# Nanobody design against a Rubrobacter acetyltransferase

A tryptophan on a target loop marked the site, where the nanobody's long CDR3 passed it and ran alongside a neighbouring strand. The target was the [ribosomal protein bS18]-alanine N-acetyltransferase of Rubrobacter. All structures and binding effects came from a computer model's assessment of the interface, not from measurement.

Target sequence: MGEGGAPVLRPMQRSDLDAVMEIERVSFETPWSRWSYAAELKSPFSTYLVLELEGRLAGYIGAKRIADELHIMTVAVRPDCRRQGWARRLLRAVLEANPGVVRVHLEVRRGNYPARRLYESLGFEPVGVRPRYYEGREDAILMSLNL

Starting nanobody: DVQLVESGGGLVQAGGSLRLSCAASGFTFSYDFMYWGRQAPGKGREWVSGISGYSGRTAYASSVKGRFTISRDNAKNTLYLQMNNLKPEDTALYYCVKEGFAGGSGDTVGHAKMYWGQGTQVTVSS

Backbone model:
């Protein structure tokens, strides 16, 4: 089984949105609309990156920045590409695209232990709990990374 | 339940000022990034300004920088937008926005859920 060319990390473009929506729909219980992503691409506060493997979109990350604080908005990897370290690559890439950030925030479902372990391995620490944050029934763990 | 209720909109002549308020409830306001967004007739939504939670850092779209000031009062769970030197192109429905995460599974990590209020209309006459 042959591998394609090297992975490509680049800014998300409007032409990526059909592929983004395919991944979005299978990754999240309450997916964003295509319109929401289009709006994010126009925002001066946002950094949205895509990962391509063999010319095909394999994942994406989005973040918003206010001064020296960054909030990770979304990270997703296409199901057949998961558990290969790509989410970590995307997280590192968005941090590299935002030099001068001193604090990074995110929320994660209490029961999403793989994502929690990934964030902990990158230095994120739990700093709070938002009760019933997801769908009114599952807590969110608020995590922060100080840089 | 998250609730965001905007107020303070109205009709104002160019050069005038308005102060928008957003009463927030149903979450821990002091920790959240909060934003003002707007939608002009026939246009898509655009981001206007943002303010971080604990540290209170602010950022602005270039079209409003120097004229608009975002602020928050964490004791009153209220977000504000002071709009000075208003222009006809500022005419829009203005929204208070809170972002949070929708969770995924496996290697899929957090995903923000956007909470938008119903909006308050600002109309700037020339």
């Amino acid at each position: 089984m042959g591998e394609g060319g090297a992975p490509v990390l680049r800014p998300m473009q409007r032409s990526d949105l059909d592929a983004v929506m395919e991944i979005e729909r299978v990754s999240f219980e309450t997916p964003w609309s295509r319109w929401s992503y289009a709006a994010e691409l126009k925002s001066p506060f946002s950094t949205y990156l895509v990962l391509e493997l063999e010319g095909r979109l394999a994942g994406y990350i989005g973040a918003k920045r206010i001064a020296d604080e960054l909030h990770i908005m979304t990270v997703a990897v296409r199901p057949d590409c998961r558990r290969q370290g790509w989410a970590r690559r995307l997280l590192r890439a968005v941090l590299e695209a935002n030099p001068g950030v001193v604090r990074v925030h995110l929320e994660v479902r209490r029961g999403n232990y793989p994502a929690r372990r990934l964030y902990e391995s990158l230095g994120f620490e739990p700093v709070g709990v938002r009760p019933r944050y997801y769908e009114g029934r599952e807590d969110a763990i608020l995590m922060s990374l100080n840089l | 339940d998250v609730q965001l209720v905007e107020s303070g909109g109205g009709l104002v002549q160019a050069g005038g000022s308005l102060r928008l308020s957003c009463a927030a409830s149903g979450f821990t306001f002091s920790y959240d990034f909060m934003y003002w967004g707007r939608q002009a007739p026939g246009k898509g939504r655009e981001w206007v300004s943002g303010i971080s939670g604990y540290s209170g850092r602010t950022a602005y779209a270039s079209s409003v920088k120097g004229r608009f000031t975002i602020s928050r009062d964490n004791a009153k769970n209220t977000l504000y937008l002071q709009m000075n030197n208003l222009k006809p192109e500022d005419t829009a429905l203005y929204y208070c926005v809170k972002e949070g995460f929708a969770g995924g599974s496996g290697d899929t990590v957090g995903h923000a859920k956007m909470y938008w209020g119903q909006g308050t209309q600002v109309t700037v006459s020339s």

Numbering is sequential along each chain and follows no antibody scheme. Each step mutated the template, meaning the best design so far. Mutated residues are the binder's, and the residues they contacted are the target's.

1. Y35V/G100I changed a CDR1 tyrosine lying against target K64 and I66, and a CDR3 glycine that grazed Y133. The variant was predicted to bind about as well as the template, which was kept. V35 retained only K64, while I100 packed against Y133, so a loss and a gain may have cancelled.

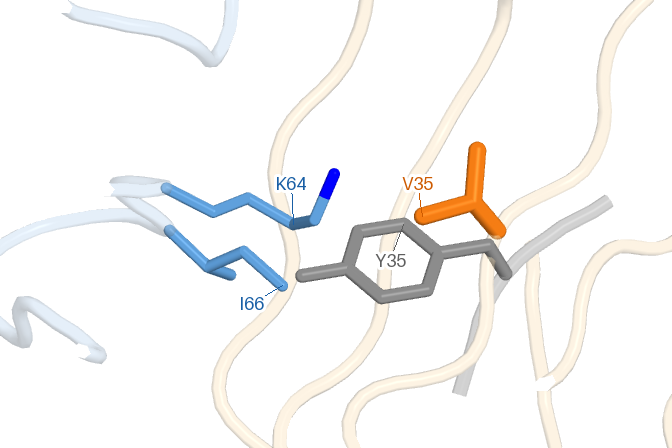
Y35V, with the old side chain gray, the new one orange, and target K64 and I66 blue. Dashes in these pictures mark polar contacts in a single prediction; the text counts only contacts that most of the models share.

2. G110F replaced a CDR3 glycine whose backbone hydrogen-bonded to target V75 and Y119. Predicted affinity was maintained, and the template stayed. F110 kept the V75 bond and packed against I72, V75 and Y119, but binder F101 lost I72 and L106, suggesting that the two rings competed for space.

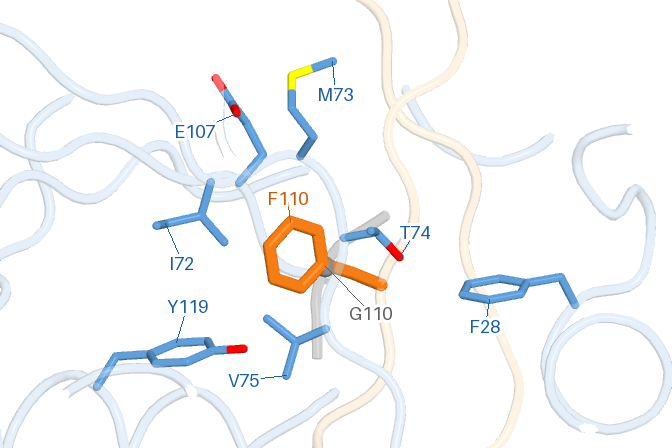
G110F among target I72, T74, V75 and Y119.

3. F33W enlarged a CDR1 ring that rested on target I66, E69, H71 and H105. The computed effect on binding was an improvement, and the variant became the template. W33 kept I66, E69 and H71, and exchanged H105 for R65 and L70. The broader indole probably covered this strand surface more fully.

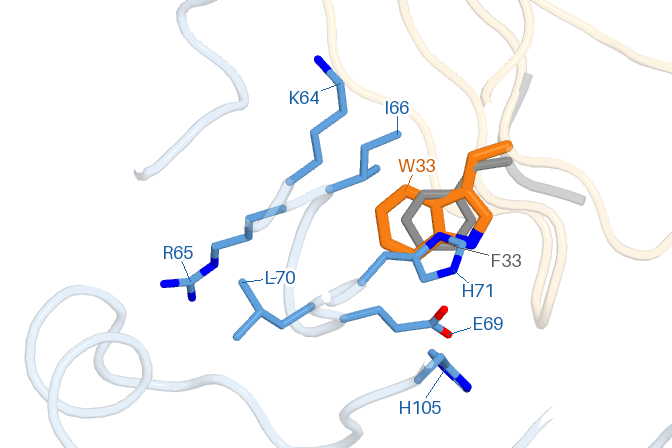
F33W with target R65, I66, E69, L70, H71 and H105.

4. R57Y/G104S altered a CDR2 arginine that formed a salt bridge with target D68, touched A67 and E69 and lay near R103, plus a CDR3 glycine whose backbone bonded to N112. The variant was predicted to bind less avidly than the template and was dropped. Y57 kept the packing without the salt bridge, and S104 traded the N112 bond for contact with F28. Either lost polar interaction could have been responsible.

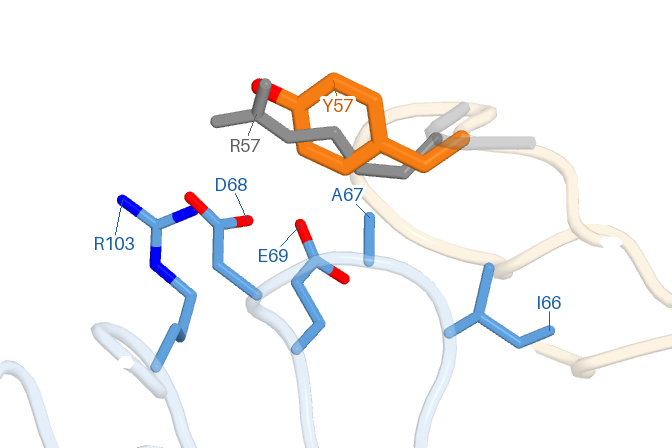
R57Y near target A67, D68, E69 and R103.

5. S105D put a charge on a CDR3 position that only brushed target S27, R82 and N112. Modelled affinity held level with the template, which was retained. D105 found no lasting partner, consistent with a peripheral position.

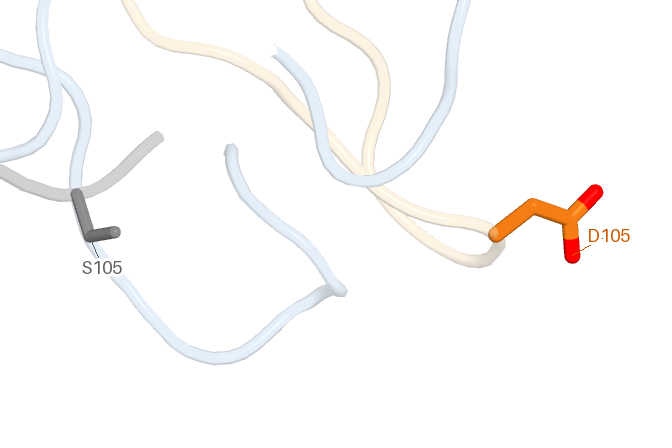
S105D, with the old binder laid onto the new pose and no target residue close enough to draw.

6. W33S/A112F removed the indole spanning target R65, I66 and E69 to H71, and enlarged a CDR3 alanine held to W32 and M73 by packing and backbone bonds. The predicted effect on binding was a reduction, so neither mutation was kept. S33 scarcely reached I66 and H71, whereas F112 preserved both backbone bonds and met H71, I72 and M73. Losing the indole was a plausible cause, though bulk at 112 may also have cost something.

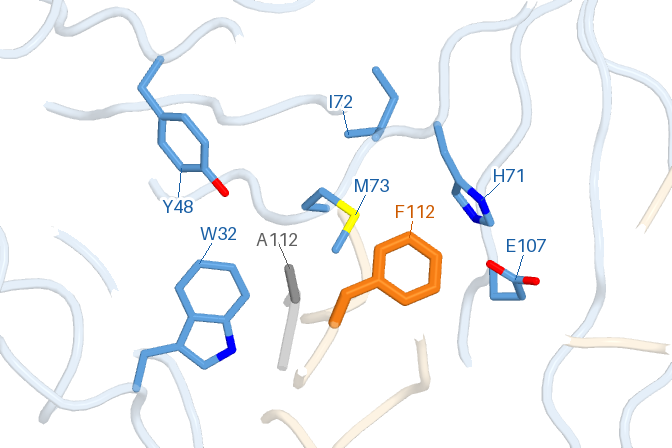
A112F beside target W32, H71, I72 and M73.

7. D32S/G50T changed a CDR1 aspartate salt-bridged to target R130 and a CDR2 glycine lightly touching F45 and I66. The variant was expected to bind far less avidly than the template and was discarded. S32 made a hydrogen bond to R130, and T50 packed against F45 and I66, both of which binder Y35 lost. The missing charge pair, displacement of Y35, or both may explain the drop.

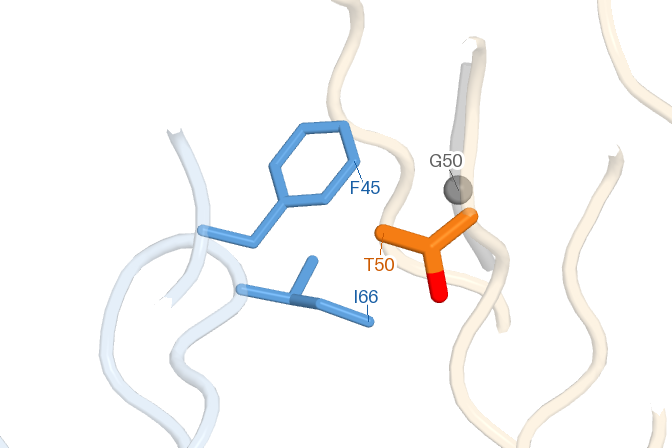
G50T with target F45 and I66.

8. Y54S/S105N replaced a CDR2 tyrosine that contacted target H105 and L142 and hydrogen-bonded to E107, along with the serine skimming S27, R82 and N112. Computed affinity was maintained, leaving the template unchanged. S54 had no stable contact, and N105 only grazed S27 and E29. The tyrosine's contacts appeared to be dispensable.

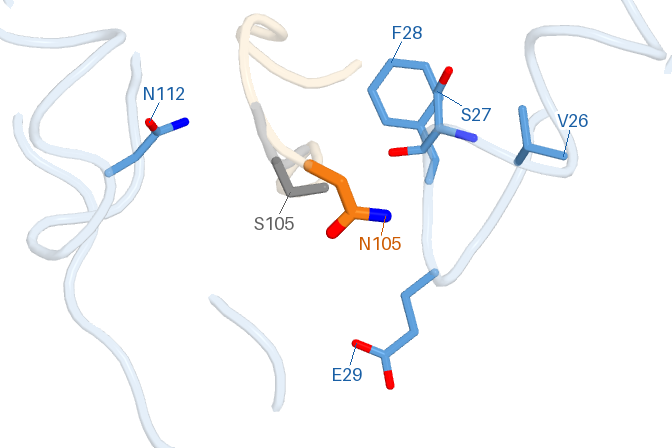
S105N near target S27, E29 and N112.

9. H111R exchanged a CDR3 histidine that nestled against target E24, F28, P31 and W32, with hydrogen bonds to E24 and the M73 backbone. The modelled effect on binding was neutral, and the template kept its histidine. R111 made only a hydrogen bond to T30. The contacts did not explain why so much loss was tolerated.

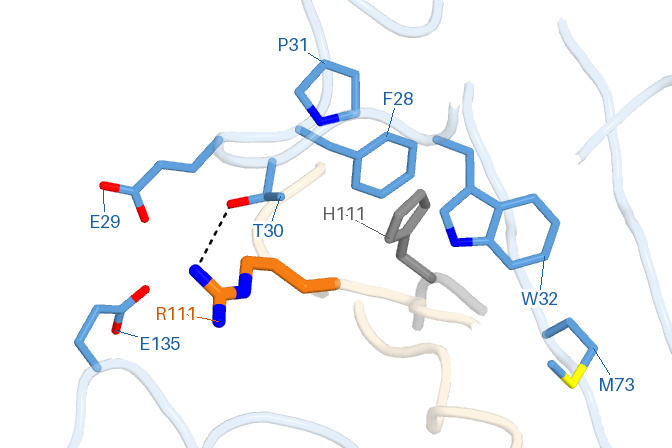
H111R beside target F28, T30, P31 and W32.

10. G103Y/V109Y changed two CDR3 residues, a glycine loosely near target F28, E29, R109 and Y134, and a valine that touched V75 and Y119 and backbone-bonded to V75. The variant was predicted to bind about as well as the template and was not adopted. Y103 reached T30, Y134 and E135, while Y109 lay against V75, A87, A115 and L118. Lost hydrogen bonds to V75, R83 and N112 may have offset the added packing.

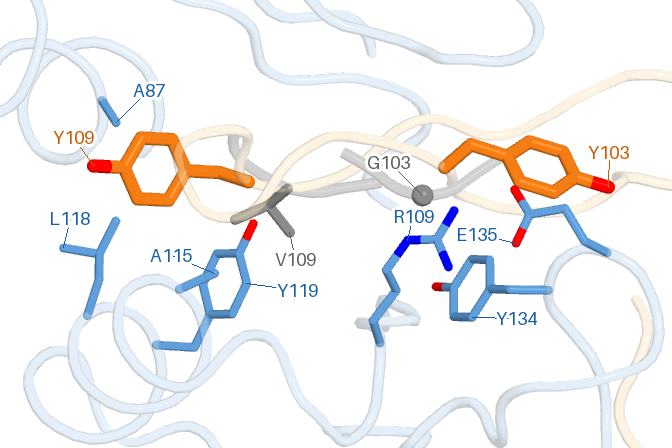
V109Y and G103Y with target A87, A115, L118, Y134 and E135.

11. S52T/A102V enlarged a CDR2 serine just within reach of target I66 and E69, and a CDR3 alanine grazing F28, T30 and Y134. Predicted affinity increased, and both mutations entered the template. T52 now packed against I66 and E69, and V102 against T30. Small branched side chains probably filled gaps, although neither mutation was tried alone.

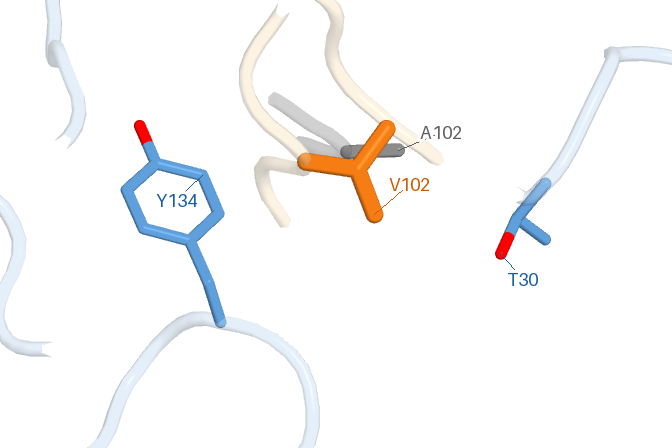
A102V with target T30 and Y134.

12. T52Y/A112F put rings in place of the threonine on target I66 and E69 and the alanine on W32 and M73. The computed effect on binding was a large reduction, and the template stood. The model could not place this variant reliably, so no contacts could be read. Because F112 had been accommodated in step 6, crowding by Y52 was a reasonable but unproven suspicion.

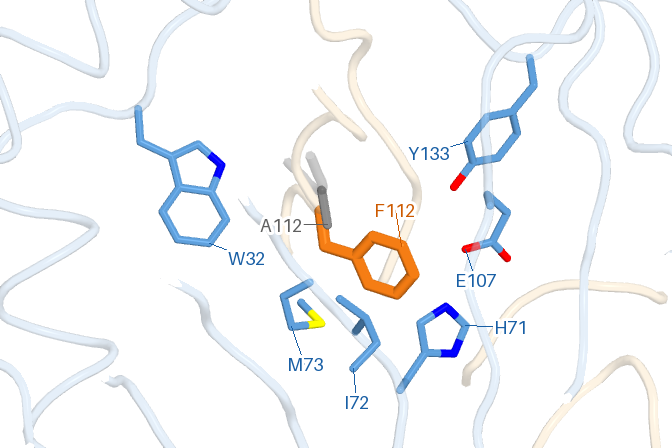
A112F with target W32, H71, M73 and Y133.

13. S105D/M114Y changed two loosely engaged CDR3 residues, the serine near target N112 and a methionine near E40, K64 and M73. The variant was predicted to bind more avidly than the template and replaced it. Y114 packed against W32, E40, K64 and M73 and hydrogen-bonded to E40, while D105 only brushed R82 and N112. S105D alone had been neutral on an earlier template, so the gain probably came from the tyrosine, whose ring and hydroxyl suit a partly nonpolar, partly charged patch.

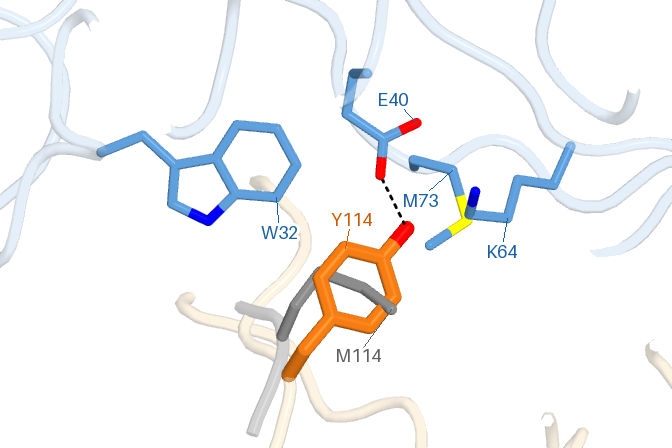
M114Y among target W32, E40, K64 and M73.

14. G50D/F101L altered the glycine next to target F45 and I66, and a CDR3 phenylalanine set against H71, M73, E107 and Y133, with a backbone bond to Y133. Modelled affinity decreased sharply, and the pair was rejected. No dependable binding arrangement emerged. A carboxylate against nonpolar residues, or leucine's poorer filling of the ring's site, could each have been costly.

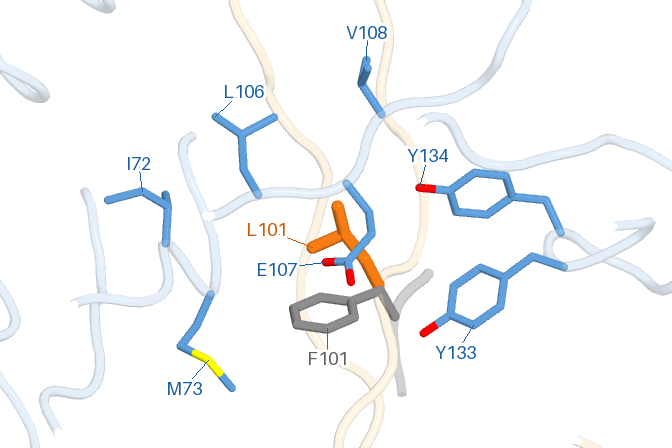
F101L with target I72, M73, E107 and Y133.

15. A112Y/Y114G changed the alanine backbone-bonded to target W32 and M73, and the tyrosine contacting W32, E40, K64 and M73. The predicted effect on binding was a reduction, and the template was kept. Y112 still touched W32 and M73 but lost both backbone bonds, and G114 had no steady partner. Both losses may have contributed.

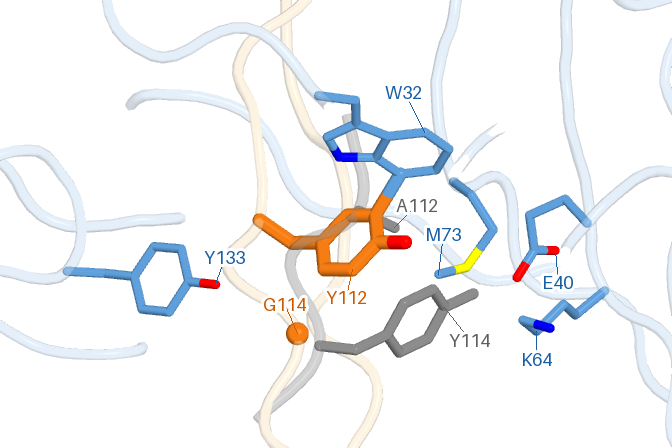
A112Y and Y114G near target W32, E40, K64 and M73.

16. E99F/D107Y replaced two CDR3 acids, a glutamate that bonded to target H71 and touched M73, and an aspartate that lay against V77, R82 and R83 and bonded to the R83 backbone. The variant was expected to bind about as well as the template and was not carried forward. F99 packed against K64, H71 and M73, and Y107 against R82 and R83. Aromatic packing apparently made up for the hydrogen bonds.

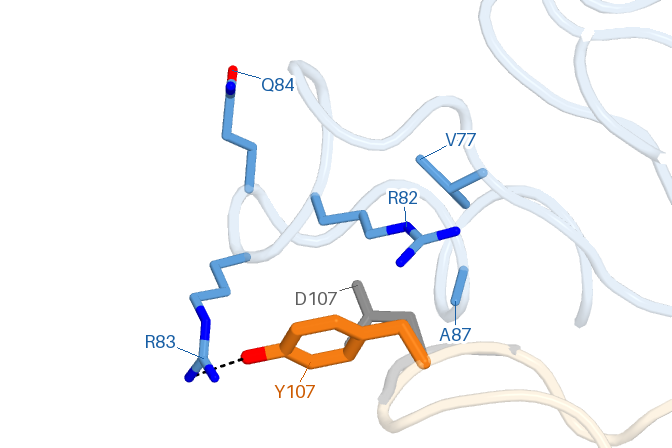
D107Y beside target V77, R82 and R83.

17. Y35G removed the CDR1 side chain resting on target F45, K64 and I66. Computed affinity decreased relative to the template, which kept its tyrosine. G35 made no lasting contact, and a new salt bridge from binder E99 to target K64 evidently did not compensate. Valine had still reached K64 in step 1, so some packing here seemed useful.

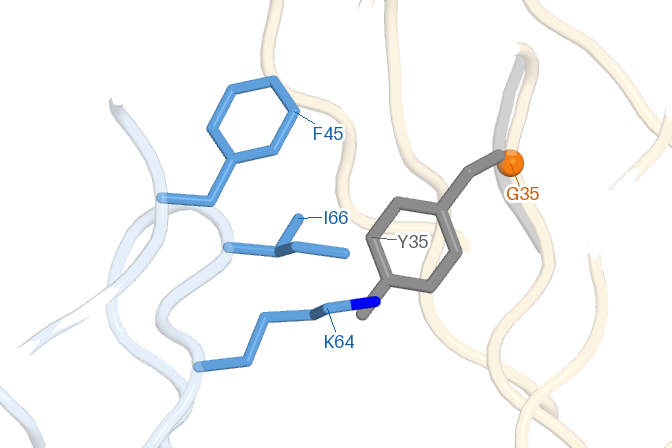
Y35G with target F45, K64 and I66.

The best design was the template from step 13, carrying F33W/S52T/A102V/S105D/M114Y. It was predicted to bind far better than the starting nanobody, with a confidently modelled interface.

Final sequence: DVQLVESGGGLVQAGGSLRLSCAASGFTFSYDWMYWGRQAPGKGREWVSGITGYSGRTAYASSVKGRFTISRDNAKNTLYLQMNNLKPEDTALYYCVKEGFVGGDGDTVGHAKYYWGQGTQVTVSS

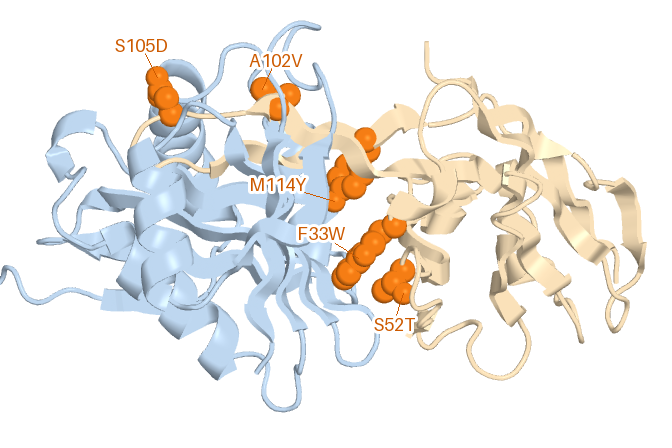
The final complex, with the target pale blue, the binder pale orange and the side chains that differ from the start as orange spheres.

The predictions favored aromatic side chains over the target's strands and adjoining surface. The clearest case was tryptophan at binder position 33, across target I66 and E69 to H71, followed by tyrosine at 114, between target W32 and E40. Binder position 35 needed a side chain that could pack against target K64, and small branched residues at 52 and 102 helped as a pair. Binder F101, the salt bridges from binder D32 and R57 to target R130 and D68, and the CDR3 backbone bonds along target M73 to V75 also carried the modelled interface, though their separate worth was not established.

The predictions argued against stripping the side chain from binder position 35. From paired mutations only, they also argued against shrinking 33, 101 or 114, removing either salt bridge, replacing the glycine at 50, or placing rings at 52 or 112. Extra aromatic bulk at 99, 103, 107, 109 and 110 was tolerated but brought no predicted gain.